Antibody Fv designs against Fis

Target, the DNA-binding protein Fis from Buchnera aphidicola subsp. Schizaphis graminum: MSEESMDTGFLVINTKDKQDKTVKKPLRILIKKSLENYFLHLDKSQCVSNLYQLVLSELEQPLLDIIMQHTRGNQTRAASIMGINRSTLRKKLKRYGMN

Starting Fv, numbered sequentially along each chain: VH: QVQLVQSGAEVKKPGASVKVSCKASGYTSTDVYMHWVRQAPGQGLEWMGYIYIDDGDTKYAQNFQDRVTMTRDTSISTAYMELSRLRSDDTAVYYCARNGEGGLPGIGMHYWGQGTTVTVSS VL: DIVMSQSPSSLSASVGDRVTITCKSSQSNSGLGYNSRRLAWYQQKPGKSPKLLIYWVDIRASGVPDRFSGSGSGTDFTLTISSLQPEDFATYYCQQGGETITFGQGTKLEIK

A model of the two together, with the target as the first chain:
């Protein structure tokens, strides 16, 4: 099955090719390319740790920012939209200084 | 309608502690943040911290971190602020203030108590 | 902590005047648009508790007359009173609620 044009709304990102033509790519592909580039430019003496949290925070911060703006800081409504319980949301907000 | 009623005025000596109460009445919920804000005579408002009523989680302003304790008793809808090692410059009116239900603490303080005057003098 | 600077510190005006009070933060909330919207305005009369006027930069609290409006973004925020009434002479405070909660030093609005 072709994955070139995955037009699934939120999970599809418009990008530009060499001819400045808009191309739709799945978000997961852009994340993979970013990680490949990260490892390519990594200093050989560096120990990589906490990569899971590093990558997760890149998604969580903009997600929380937009949802909390949409709900005007209402954590009960935000938790409902995200499909997580309120206590989980409060922990995530605290992690990013958004509580 | 929500009302916040605070304990009465206190006179303390330097080095003592004071504990101010704030009782909520009317329609109330535990999904709220109770703030404590003080105002020295002729001065502006100074945020001291908050407590999340549901689970008792707290956040304190840096300059009060080592002297303030905020607690609550949900069975009587009451929040408390205790300030220890009082100094003369702690003389102020101390307010409790509450966010709207479901709102996070920095959104706005929709309800205010009448204030409690604490005087610290030798 | 973010320092909130209000301007002017005091202001004399007449009934019917348009008044503008500004509030400037010492720094923008880093990378978080949500935190920059956490800006409120309060009115306080002598001997009384503060009263919320505006929250979320520009939303009027319940019961607040429509002559009060808020605006701003980034580090610069404004409270406007479009036509002063006798009951509007008071001290006004801004409050930011990003990482910590801080108040501006206040603006005293006096009758001319």

All structures and binding effects were computed predictions, not measurements.

Design 1. Heavy-chain Y52V, in CDR-H2, was predicted to improve binding over the starting Fv. Tyrosine had hydrogen-bonded to Fis Gln75 and Arg86 and rested against Arg90, whereas valine kept only the Arg90 contact. Light-chain Ile59 reached Fis Arg72, but other contacts dropped out, including the salt bridge from heavy-chain Asp57 to Fis Arg90. These changes, mostly losses, did not explain the gain. The design became the current lead.

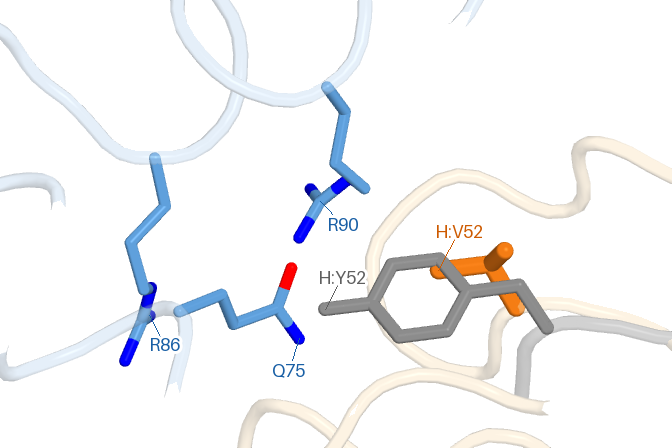
Heavy-chain Y52V, with the old side chain in gray, the new one in orange, and Fis Gln75, Arg86 and Arg90 in blue. In every panel, a dashed line is a polar contact in that particular model; a bond that most other predictions lack is treated as absent in the text.

Design 2. With heavy-chain G102N and L104V and light-chain G33L, predicted affinity was similar to the current lead's. In CDR-H3, Asn102 added contact with Fis Asn74 and a hydrogen bond to Thr76, while the shorter Val104 lost Fis Met68 and Leu93. In CDR-L1, Leu33 reached Fis Gln69. All three positions kept their backbone hydrogen bonds. Gains and losses may have cancelled, and none of the mutations was kept.

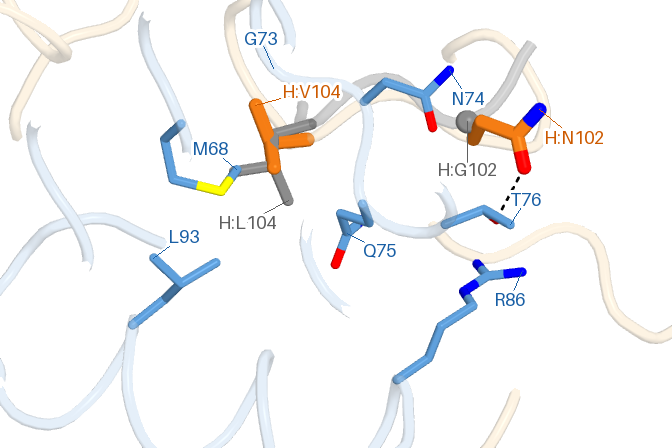
Heavy-chain L104V and G102N, shown with Fis Met68, Gly73, Asn74, Gln75, Thr76 and Leu93.

Design 3. Heavy-chain V52Y and G103L with light-chain G33K rendered the Fv a slightly stronger predicted binder than the current lead. Restored heavy-chain Tyr52 regained its hydrogen bonds to Fis Gln75 and Arg86. In CDR-H3, Leu103 lay against Fis Asn74, which glycine had only grazed, and light-chain Lys33 added contact with Fis Gln69. This comparison could not separate their contributions. All three were carried forward.

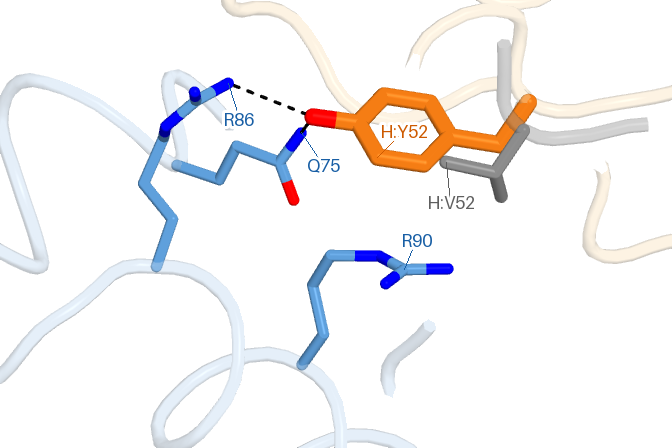
Heavy-chain V52Y, shown with Fis Gln75, Arg86 and Arg90.

Design 4. Light-chain E99T, in CDR-L3, was modelled as binding-neutral. Threonine touched Fis Gly97 as glutamate had, suggesting that this contact did not need a negative charge. Heavy-chain Tyr52 lost its hydrogen bond to Fis Arg86 at no evident cost. The current lead stood.

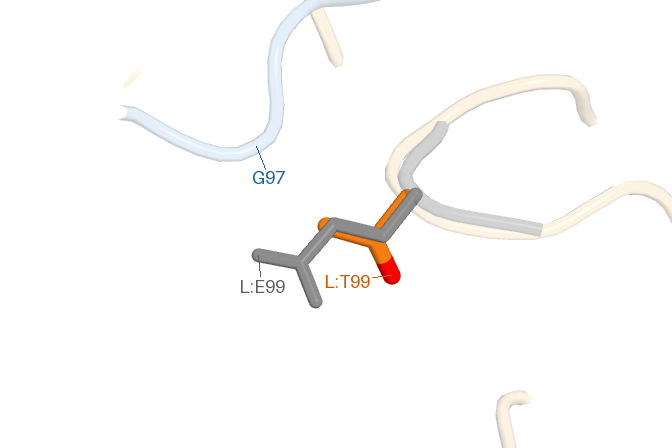
Light-chain E99T, shown with Fis Gly97.

Design 5. Introduced into the current lead, light-chain N35I produced no net change in predicted binding. This CDR-L1 position traded a hydrogen bond to the Fis Gly97 backbone for nonpolar contact with Fis Met98. Packing shifted elsewhere too, with light-chain Tyr34 replacing Lys33 against Fis Gln69. The exchange appeared roughly even, and asparagine stayed.

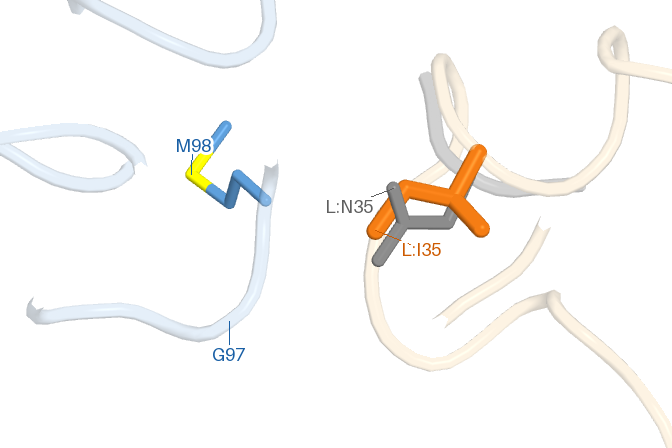
Light-chain N35I, shown with Fis Gly97 and Met98.

Design 6. The expected effect of heavy-chain L103G was weaker binding than the current lead's. Without the leucine side chain, packing against Fis Asn74 gave way to a glancing approach to Gly73 and Asn74. This reversal isolated one mutation from design 3 and supported keeping leucine, which probably helped by covering the Fis loop or by making CDR-H3 less flexible.

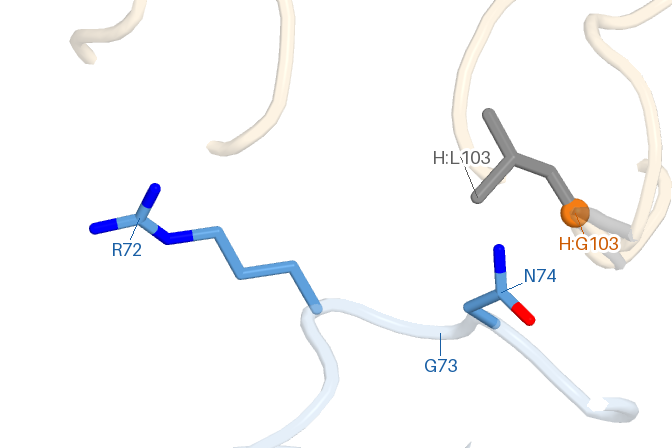
Heavy-chain L103G, shown with Fis Arg72, Gly73 and Asn74.

Design 7. Light-chain L32F slightly improved predicted binding over the current lead. Leucine at this CDR-L1 position had touched Fis Asp65 and Met98. Phenylalanine kept those contacts and extended to Fis Gln61 and Tyr96, so its broad aromatic ring plausibly covered this largely helical surface more fully. The mutation joined the current lead.

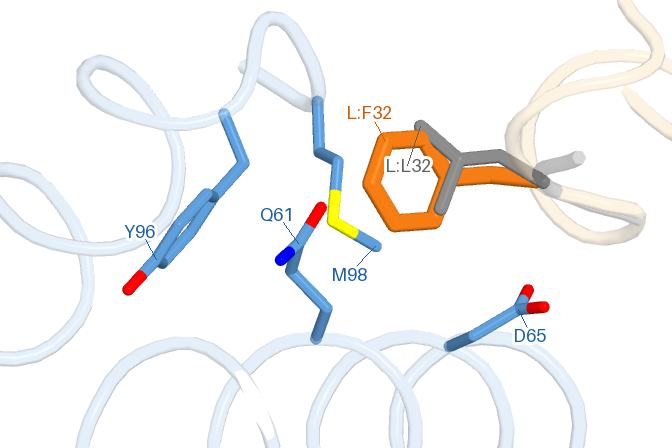
Light-chain L32F, shown with Fis Gln61, Asp65, Tyr96 and Met98.

Design 8. For light-chain E99S, computed affinity was similar to the current lead's. Neither glutamate nor serine held a consistent contact with Fis. As with threonine earlier, the result suggested a peripheral position with little influence. The mutation was set aside.

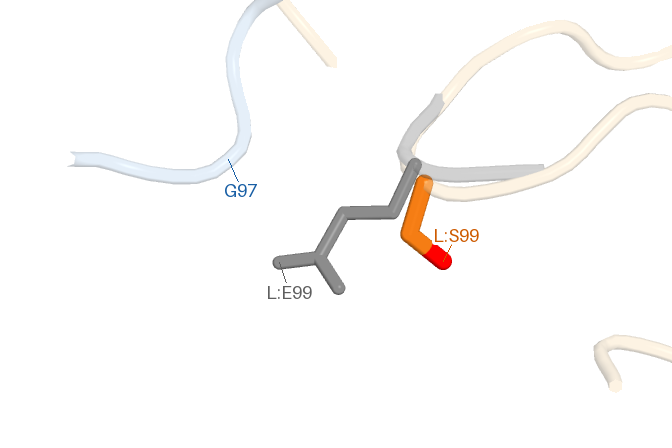
Light-chain E99S, shown with Fis Gly97.

Design 9. Light-chain W56L, in CDR-L2, made the Fv a weaker predicted binder than the current lead. Tryptophan had spanned Fis Gln69 and Arg72, but leucine reached only Arg72. Light-chain Phe32 also lost Fis Tyr96, and light-chain Tyr34 lost its hydrogen bond to the Fis Met98 backbone. The flat indole may have supported the long target side chains while helping to seat CDR-L1. Tryptophan was retained.

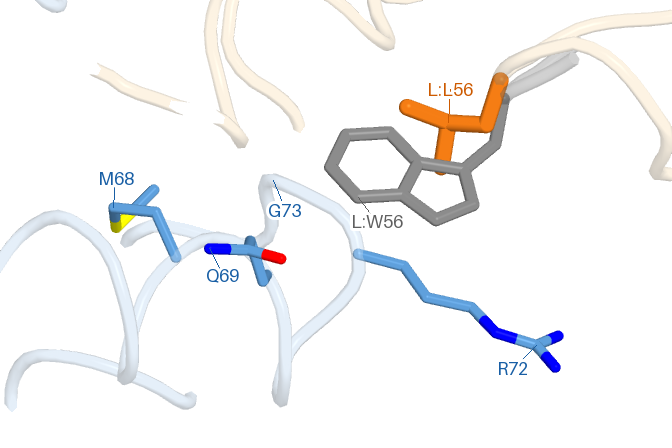
Light-chain W56L, shown with Fis Met68, Gln69, Arg72 and Gly73.

Design 10. Heavy-chain L104A was a large predicted gain over the current lead. Alanine kept the backbone hydrogen bond to Fis Gly73 but gave up leucine's contacts with Fis Met68, Gln75, Leu93 and Asn99. Heavy-chain Tyr33 now lay against Fis Gln75 and hydrogen-bonded to it in place of heavy-chain Asp31 and Tyr52, while heavy-chain Tyr50 bonded to Fis Asn99. Removing bulk may have let the neighbouring loops settle better. Valine had shown no such benefit in design 2, though it is branched and came with other mutations. The alanine design became the current lead.

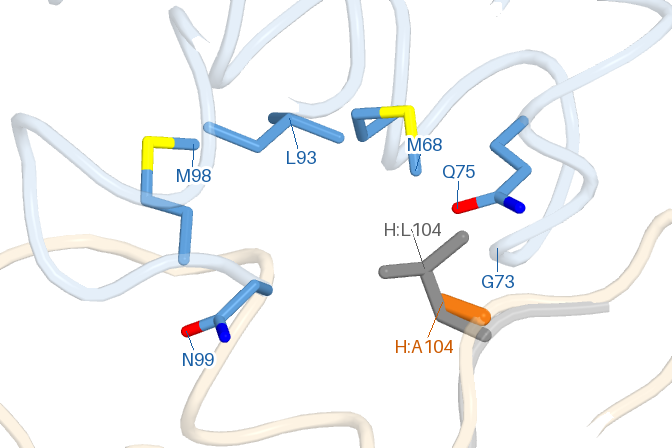
Heavy-chain L104A, shown with Fis Met68, Gly73, Gln75, Leu93, Met98 and Asn99.

Design 11. Placed in the current lead, heavy-chain I107V left modelled binding about the same. Valine at this CDR-H3 position still met Fis Gly73, which light-chain Trp56 now touched as well. Heavy-chain Tyr50 lost its hydrogen bond to Fis Asn99. The smaller branched side chain seemed sufficient, but it was not adopted.

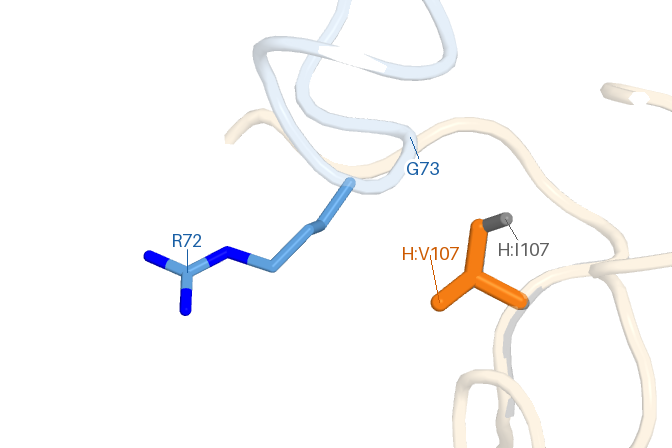
Heavy-chain I107V, shown with Fis Arg72 and Gly73.

Design 12. With light-chain K33T, binding was expected to be neither stronger nor weaker than the current lead's. Threonine preserved both the backbone hydrogen bond to Fis Asp65 and the contact with Fis Gln69. Lysine's positive charge therefore appeared dispensable, despite the nearby aspartate. Lysine stayed.

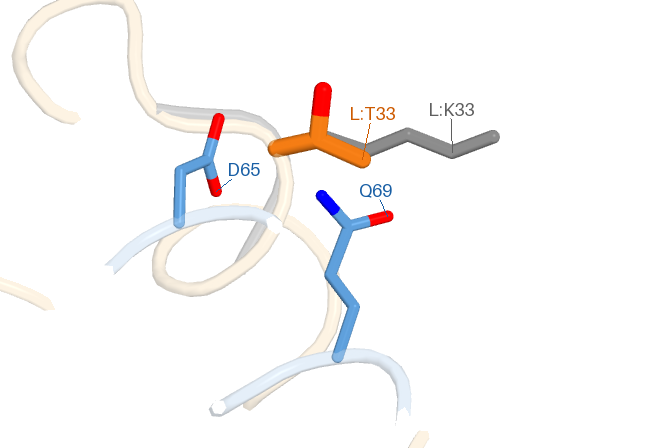
Light-chain K33T, shown with Fis Asp65 and Gln69.

Design 13. Heavy-chain N99T and I107V with light-chain E99S did essentially nothing to predicted binding relative to the current lead. Heavy-chain position 99, in CDR-H3, had no persistent Fis contact before or after, and light-chain position 99 lost only a faint brush with Fis Gly97. Heavy-chain Val107 again touched Fis Gly73. The result agreed with designs 8 and 11, and nothing was carried forward.

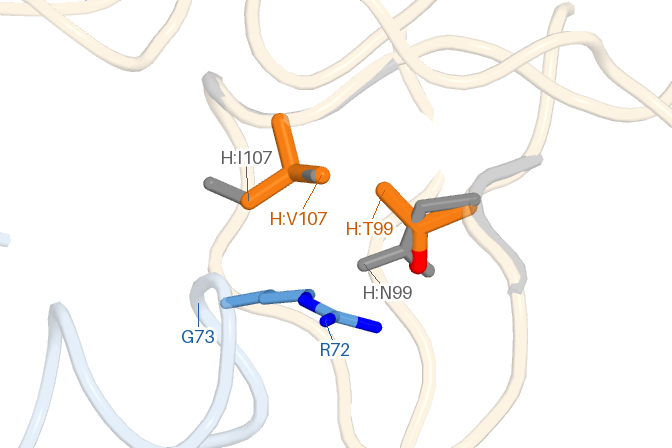
Heavy-chain I107V and N99T, shown with Fis Arg72 and Gly73.

Design 14. Heavy-chain I107Y was a large predicted loss against the current lead. Tyrosine kept the contact with Fis Gly73, hydrogen-bonded to its backbone and reached Fis Arg72. However, the backbone hydrogen bond between heavy-chain Gly102 and Fis Thr76 disappeared. Since isoleucine and valine were both tolerated, the ring may have been too bulky for CDR-H3 to sit well, though the contacts alone did not explain so large a drop. Isoleucine was retained.

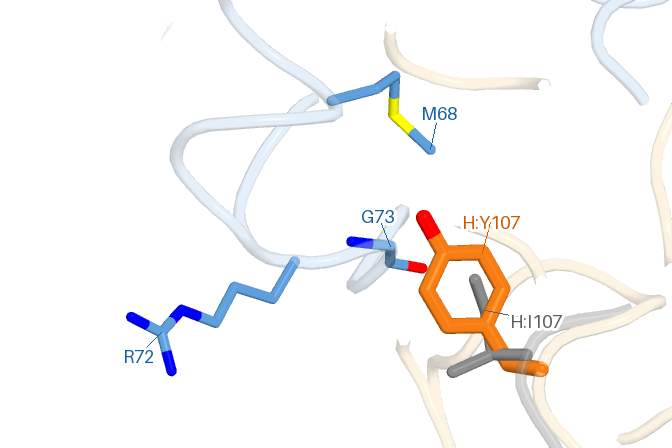
Heavy-chain I107Y, shown with Fis Met68, Arg72 and Gly73.

Design 15. Introduced into the current lead, light-chain K33Y produced a slight loss in computed binding. Like lysine and threonine, tyrosine bonded to Fis Asp65 through its backbone and leaned on Fis Gln69. The unchanged contacts offered no explanation, and the mutation was dropped.

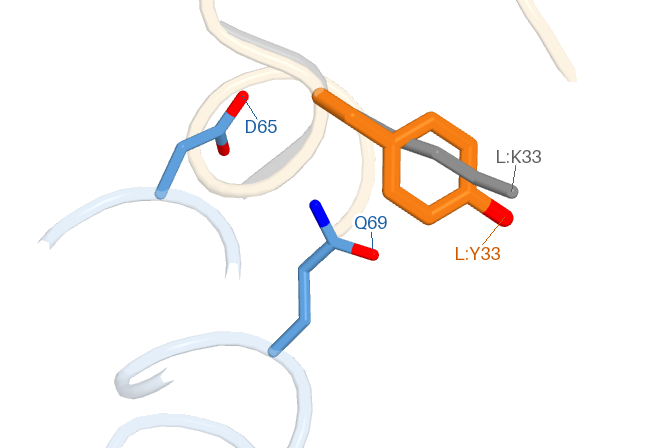
Light-chain K33Y, shown with Fis Asp65 and Gln69.

Design 16. Heavy-chain G102T was expected to leave binding level with the current lead's. Threonine kept the backbone hydrogen bond to Fis Gln75, added a hydrogen bond to Asn74, and replaced the backbone bond to Thr76 with packing. Among other shifts, heavy-chain Asp31 lost its hydrogen bond to Fis Thr76. The new interactions seemed only to offset the lost ones, and glycine stayed.

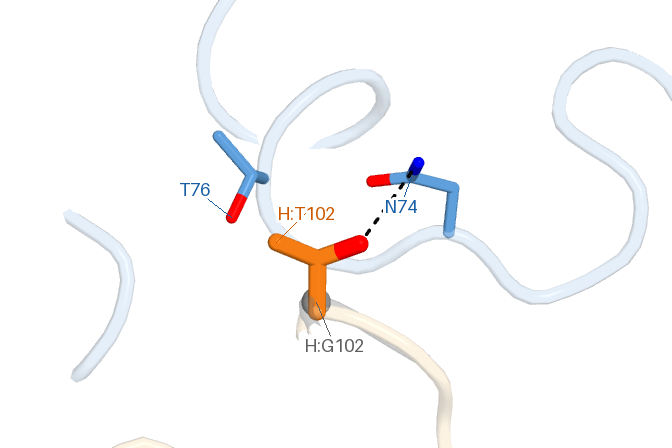
Heavy-chain G102T, shown with Fis Asn74 and Thr76.

Design 17. Heavy-chain D31Q, in CDR-H1, made essentially no difference to predicted binding against the current lead. Aspartate had formed a salt bridge with Fis Arg86 and a hydrogen bond to Thr76. Glutamine made only a backbone hydrogen bond to Arg86. The charge may have been expendable because heavy-chain Asp54 also paired with that arginine. The mutation was not kept.

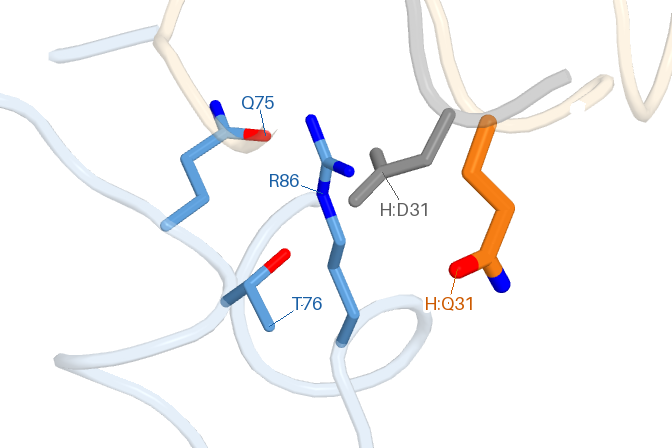
Heavy-chain D31Q, shown with Fis Gln75, Thr76 and Arg86.

Design 10 was the best overall, with a confidently modelled interface and far better predicted binding than the starting Fv. It carried heavy-chain G103L and L104A and light-chain L32F and G33K, with heavy-chain position 52 back at tyrosine.

Final sequence: VH: QVQLVQSGAEVKKPGASVKVSCKASGYTSTDVYMHWVRQAPGQGLEWMGYIYIDDGDTKYAQNFQDRVTMTRDTSISTAYMELSRLRSDDTAVYYCARNGEGLAPGIGMHYWGQGTTVTVSS VL: DIVMSQSPSSLSASVGDRVTITCKSSQSNSGFKYNSRRLAWYQQKPGKSPKLLIYWVDIRASGVPDRFSGSGSGTDFTLTISSLQPEDFATYYCQQGGETITFGQGTKLEIK

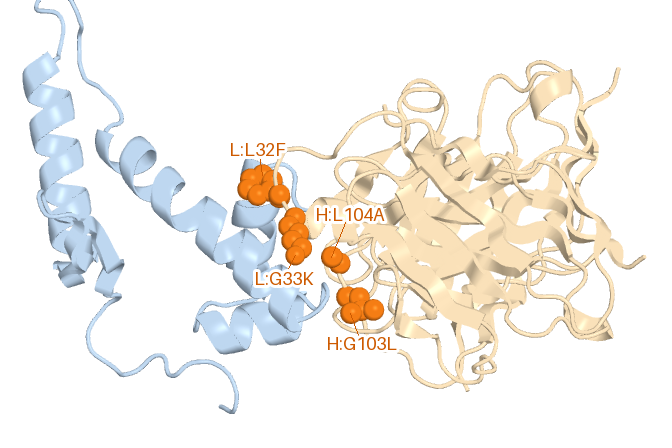
The final complex, with Fis in pale blue, the Fv in pale orange, and side chains that differ from the start as orange spheres.

The predictions favored a CDR-H3 that followed Fis Gly73 to Thr76 through backbone hydrogen bonds from heavy-chain positions 102 and 104. Side-chain size mattered along this loop, with leucine preferred at 103 to cover Fis Asn74, a small alanine at 104, and compact isoleucine or valine at 107. On the light chain, they favored broad aromatics: Phe32 across Fis Gln61, Asp65, Tyr96 and Met98, and Trp56 against Fis Gln69 and Arg72.

Heavy-chain aspartates faced Fis Arg86 and Arg90, and light-chain Asn35 and Arg38 bonded to the backbone of the Fis C-terminus, though none was shown to be essential. Heavy-chain positions 31 and 102 and light-chain positions 35 and 99 tolerated the substitutions tried, and light-chain 33 took lysine or threonine equally well. The predictions argued against glycine at heavy-chain 103, leucine at heavy-chain 104 or light-chain 56, and tyrosine at heavy-chain 107 or, more mildly, at light-chain 33.